Mutational analysis of a minibinder against a peptidase A2 domain-containing protein

The binder covers a largely hydrophobic surface of a peptidase A2 domain-containing protein from Ignavibacteriota, formed by one face of a helix together with neighbouring strands and loops. All structures and outcomes described here come from computational models assessed at the interface, not from measurement.

Target sequence: MNEYPLDIFDNHLIVLIDGKRMLIDTGSHISLSDGSSLSILEENYTFPESFCGISLDQLSEFIGTKINILLGGDVLTKINFYVRWENKLIHFSKKPFNHNGICIPLHFYKNVPVVDLNVNQQNLRLFLDTGAKISYFGPDIVYNFEPLGSIKDFYPTIGNFETKIYHLPVIIDEKEFLVTCGILPEFLRNALQLVNIQGLLGNDIFKYFDLCYNFTTNLLILMKRNNSSIDL

Starting binder sequence: EDFDEEDLDEAIVSFFKAFLDYLKNNPSGNNGDFSIDPDFDIEDFDYTFEGIAEFLYDNFGIPVTSEDELLDALAELFFQMFFI

The 84-residue binder engages the target through helix 1, helix 3 and its C-terminal loop. Both helices meet the target helix bearing F187, A191 and L194, and helix 3 also reaches target H29, Y109 and K110. The C-terminal loop lies against the target segments around G27 and P156.

Trial 1 introduces L71R into helix 3 of the starting binder, where the leucine rests against target L194. The mutation is predicted to boost binding greatly and is carried forward. The arginine retains the contact with L194 and adds a hydrogen bond to its backbone. Its long aliphatic stem probably stands in for leucine, while the guanidinium group supplies a polar anchor.

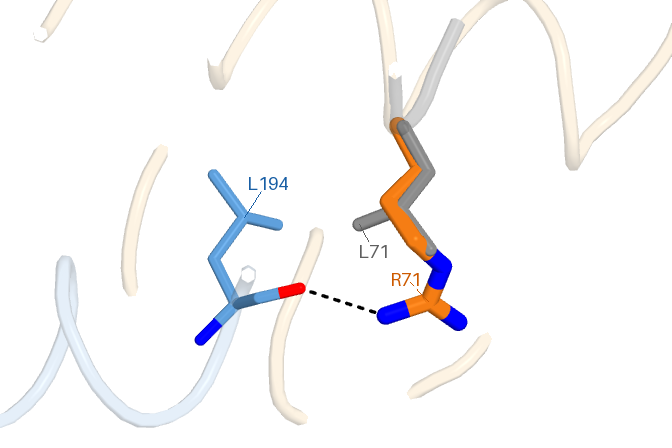
Binder mutation L71R beside target L194, with the old side chain in gray, the new one in orange and the target residue in blue. Each close-up shows one of several predicted models, with close polar atoms joined by dashes; the description keeps to bonds found in a majority of the models.

Trial 2 tests F15N in helix 1, at a phenylalanine that touches target F187, N190, A191 and L194. The result is a large predicted loss relative to the best design so far, and F15 is kept. Asparagine hydrogen-bonds to the backbone of N190 and A191, but it no longer reaches F187 and the binder shifts on the target. The new polar bonds apparently cannot replace the broad nonpolar face of the ring.

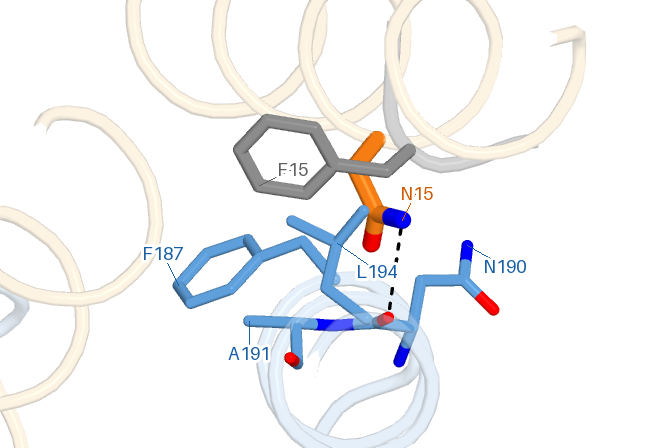
Binder mutation F15N with target F187, N190, A191 and L194.

In trial 3, A11H replaces a helix 1 alanine that contacts target Q193. Predicted binding is essentially unchanged, so the alanine stays. Histidine touches the same glutamine, and binder S14 gains a hydrogen bond to target N190. The site seems to have room for a larger side chain without rewarding it.

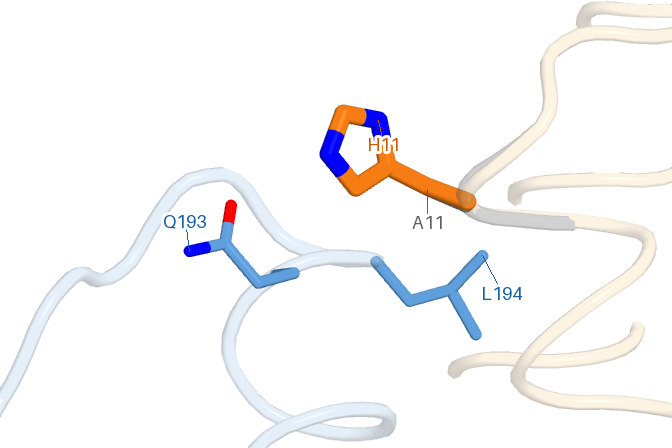
Binder mutation A11H with target Q193 and L194.

Trial 4 makes F15L, exchanging the ring that spans target F187, N190, A191 and L194 for an aliphatic group. This is predicted to impair binding severely and is not retained. Leucine loses the contact with A191, and binder F78 loses target F187 and L188. Hydrophobicity alone thus appears insufficient, and the size and flat shape of phenylalanine probably matter.

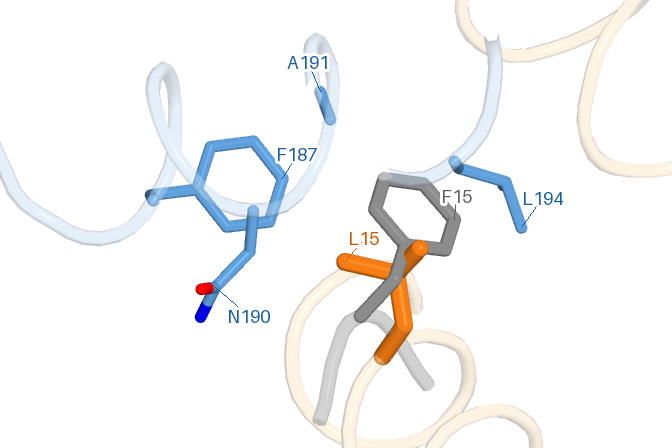
Binder mutation F15L with target F187, N190, A191 and L194.

Trial 5 places A75F in helix 3, where alanine only grazes target Y109, L194 and V195. The mutation is predicted to destabilize the complex and is set aside. The new ring lies against target Y109, F127, A191 and V195, but binder F79 loses target Y109 and binder F83 loses target H29. The added bulk may make its contacts by displacing its neighbours.

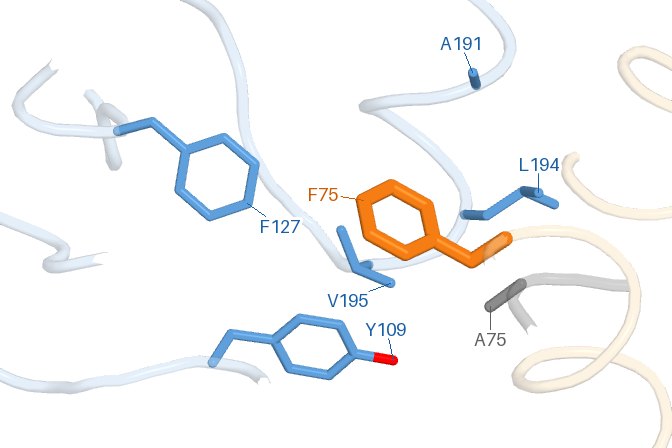
Binder mutation A75F with target Y109, F127, A191, L194 and V195.

Trial 6 examines F82Y in the C-terminal loop. The phenylalanine touches target T157 and F187, and its backbone hydrogen-bonds to T157. A predicted loss follows, and F82 remains. Tyrosine still touches T157 but gives up both the hydrogen bond and F187, while binder F83 moves from target G27 and H29 toward F51 and I54. Accommodating the hydroxyl probably rearranges the loop.

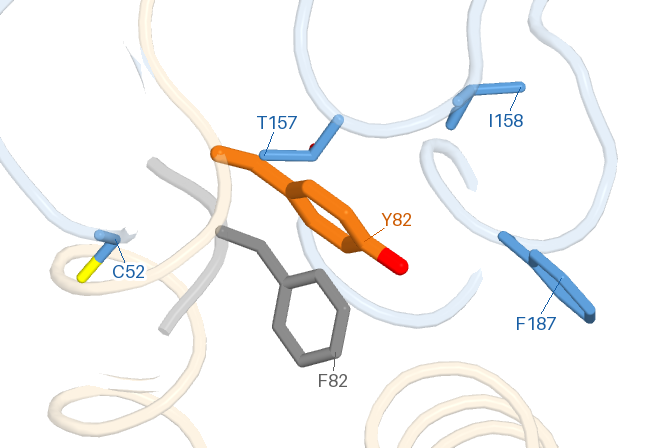
Binder mutation F82Y with target C52, T157, I158 and F187.

In trial 7, A18S alters a helix 1 alanine that sits against target F187. It is predicted to improve binding and joins L71R in the best design so far. Serine preserves the F187 contact and hydrogen-bonds to target N190, and binder F19 now reaches F187 as well. The likely advantage is a side chain small enough to fit beside the ring yet able to pair with the nearby amide.

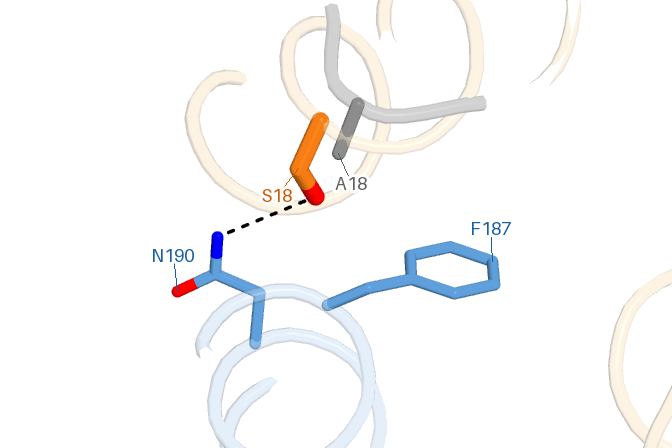
Binder mutation A18S with target F187 and N190.

Trial 8 applies Y22G to helix 1, where tyrosine contacts target I158 and F187 and hydrogen-bonds to the backbone of target T157. The mutation is predicted to diminish binding and is dropped. Glycine makes no persistent contact with the target, and binder F19 separates from F187. Removing the side chain probably leaves this patch uncovered, and glycine may also loosen the helix.

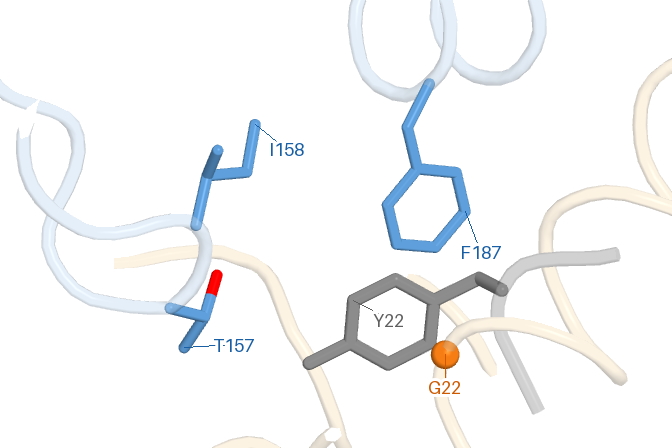
Binder mutation Y22G with target T157, I158 and F187.

Trial 9 introduces F83T at a loop residue that touches target G27, S28, H29, V112 and F127. Little change in binding is predicted, and F83 is kept. Threonine contacts only H29, to which its backbone forms a hydrogen bond, and binder I84 loses its backbone bond to target Y155. The contacts do not explain why losing the ring costs so little.

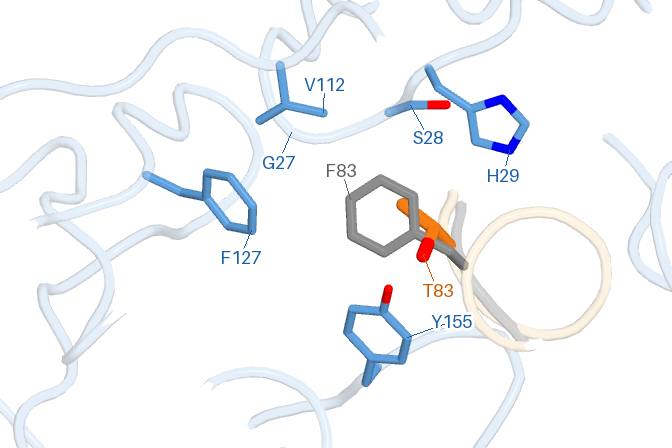
Binder mutation F83T with target G27, S28, H29, V112, F127 and Y155.

Trial 10 substitutes F15V at the helix 1 position facing target F187, N190, A191 and L194. Valine is predicted to destabilize the complex strongly and is not adopted. It reaches only N190 and L194, and the hydrogen bond from binder S18 to N190 disappears. Like asparagine and leucine, it seems too small to cover this face of the target helix.

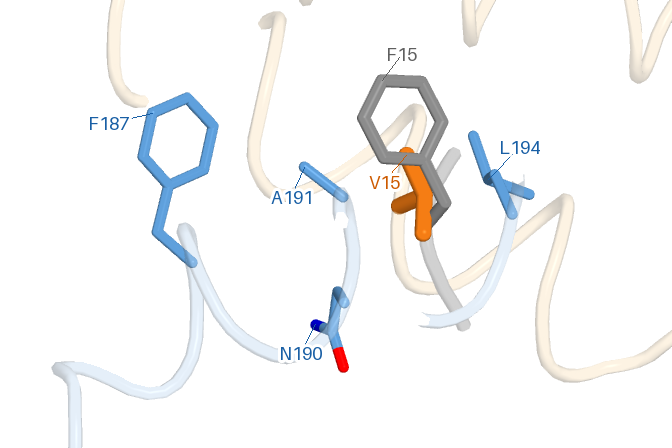
Binder mutation F15V with target F187, N190, A191 and L194.

In trial 11, I84E changes the binder's C-terminal residue, which lies among target I30, L32, I54 and P156 and hydrogen-bonds through its backbone to target Y155. The predicted loss is large, so isoleucine stays. Glutamate finds no lasting partner on the target, and the backbone bond from binder F82 to target T157 is also lost. A charged side chain next to the terminal carboxylate is probably too costly to bury among these nonpolar residues.

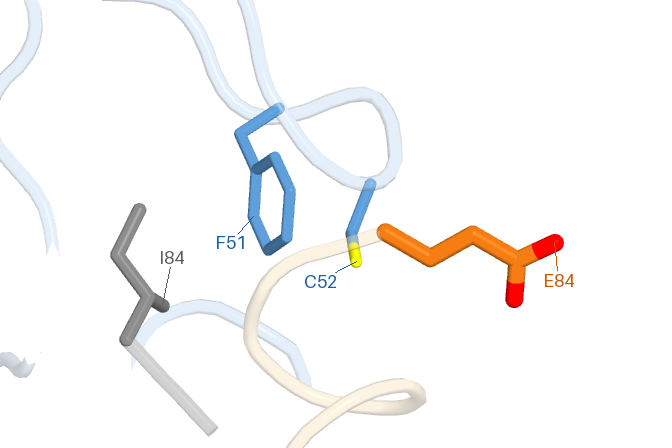
Binder mutation I84E with target F51 and C52, the old binder superimposed on the new pose.

Trial 12 tests S14L in helix 1, where the serine backbone hydrogen-bonds to target N190. The mutation is predicted to be roughly neutral and is not carried forward. Leucine only brushes target N190 and Q193, which suggests a peripheral position where extra hydrophobic surface has little to cover.

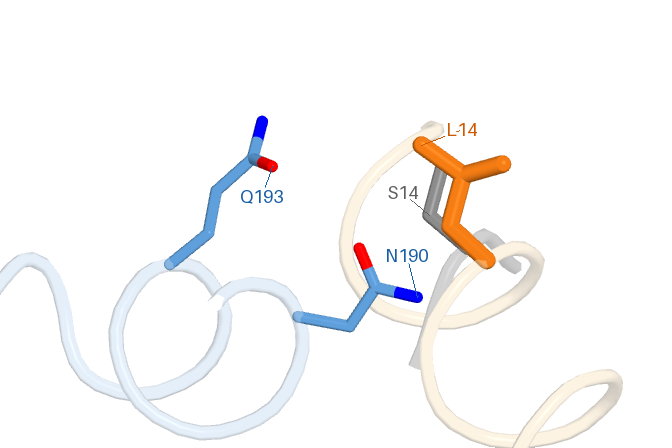
Binder mutation S14L with target N190 and Q193.

Trial 13 repeats F82Y, now with A18S present. As before, the phenylalanine touches target T157 and F187 and bonds to T157 through its backbone. Tyrosine is again predicted to impair binding and is discarded. This time it lies against target Y155 in place of those partners, and binder F83 once more leaves target G27 and H29. The recurrence supports the inference that the hydroxyl disturbs how the loop sits.

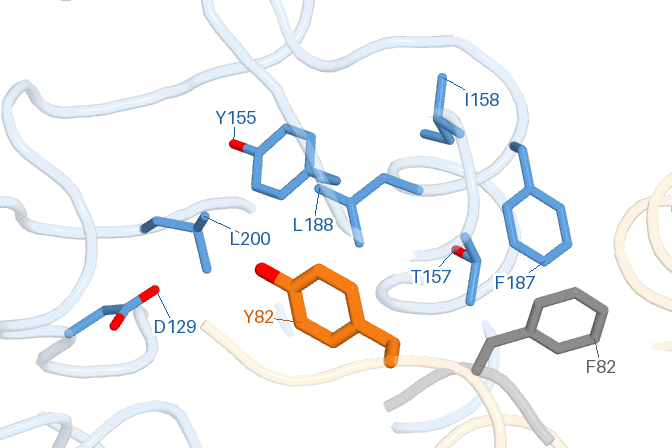
Binder mutation F82Y with target D129, Y155, T157, I158, F187, L188 and L200.

Trial 14 makes F19M at a helix 1 phenylalanine that leans on target F187. The predicted stability of the complex is about the same, and F19 is retained. Methionine maintains the contact, so a flexible nonpolar chain appears to serve as well as a ring here.

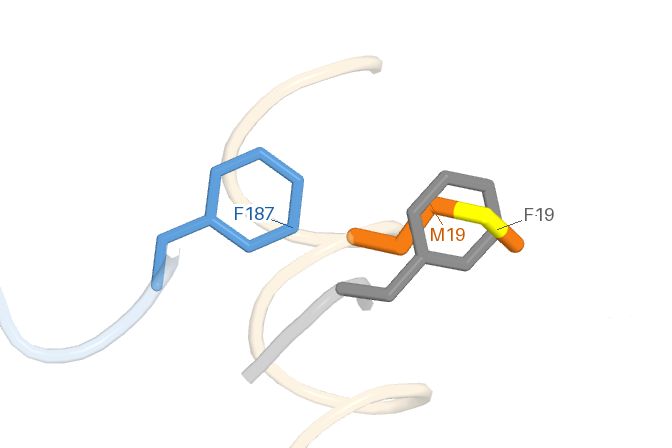
Binder mutation F19M with target F187.

Trial 15 introduces Y22V, replacing the tyrosine that touches target I158 and F187 and bonds to the backbone of target T157. The result is a predicted gain, and the mutation is kept. Valine forgoes the hydrogen bond and nestles against T157 and F187. Taken with Y22G, this suggests that the position benefits from nonpolar contact, which a compact side chain can provide without the tyrosine hydroxyl.

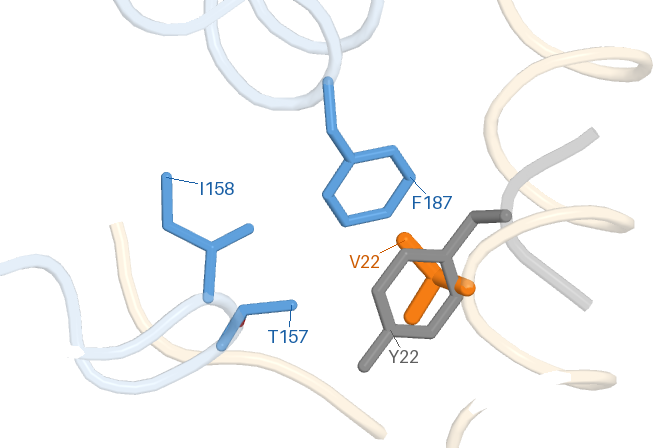
Binder mutation Y22V with target T157, I158 and F187.

The best design overall is L71R+A18S+Y22V, which is predicted to improve binding greatly over the starting binder and has a confidently modelled interface.

Final binder sequence: EDFDEEDLDEAIVSFFKSFLDVLKNNPSGNNGDFSIDPDFDIEDFDYTFEGIAEFLYDNFGIPVTSEDELRDALAELFFQMFFI

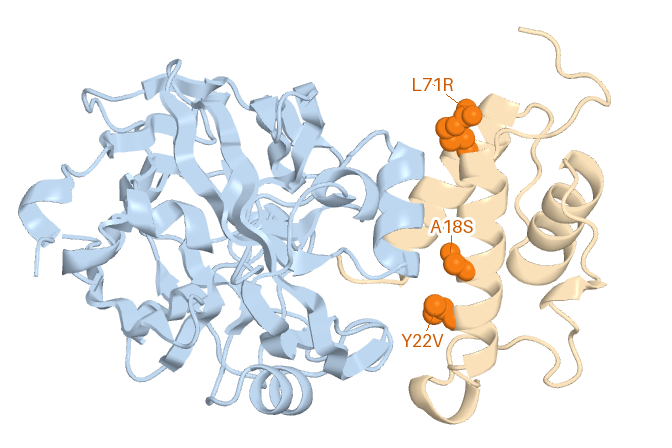
The final complex, with the target in pale blue, the binder in pale orange and the side chains of L71R+A18S+Y22V as orange spheres.

The predictions favor a binder that covers the target helix from F187 to L194 with nonpolar side chains and adds hydrogen bonds alongside them. On the binder, this means phenylalanine at 15, a small hydroxyl-bearing residue at 18, phenylalanine or methionine at 19, a compact hydrophobic residue at 22 and arginine at 71. The arginine's hydrogen bond is absent from the final model, so the source of its benefit is uncertain. Binder F78 and F79 supply further aromatic contacts, and binder E76 forms a salt bridge with target K110, although no trial tests these three.

In the binder's C-terminal loop, the predictions favor phenylalanine at 82 and a hydrophobic residue at 84. The loop's exact placement is less certain, because F83 and I84 largely trade target partners in the final model. Binder positions 11, 14 and 83 tolerate the substitutions tried. The changes to avoid are a smaller side chain at 15, glycine at 22, a bulky ring at 75, tyrosine at 82 and a negatively charged side chain at 84.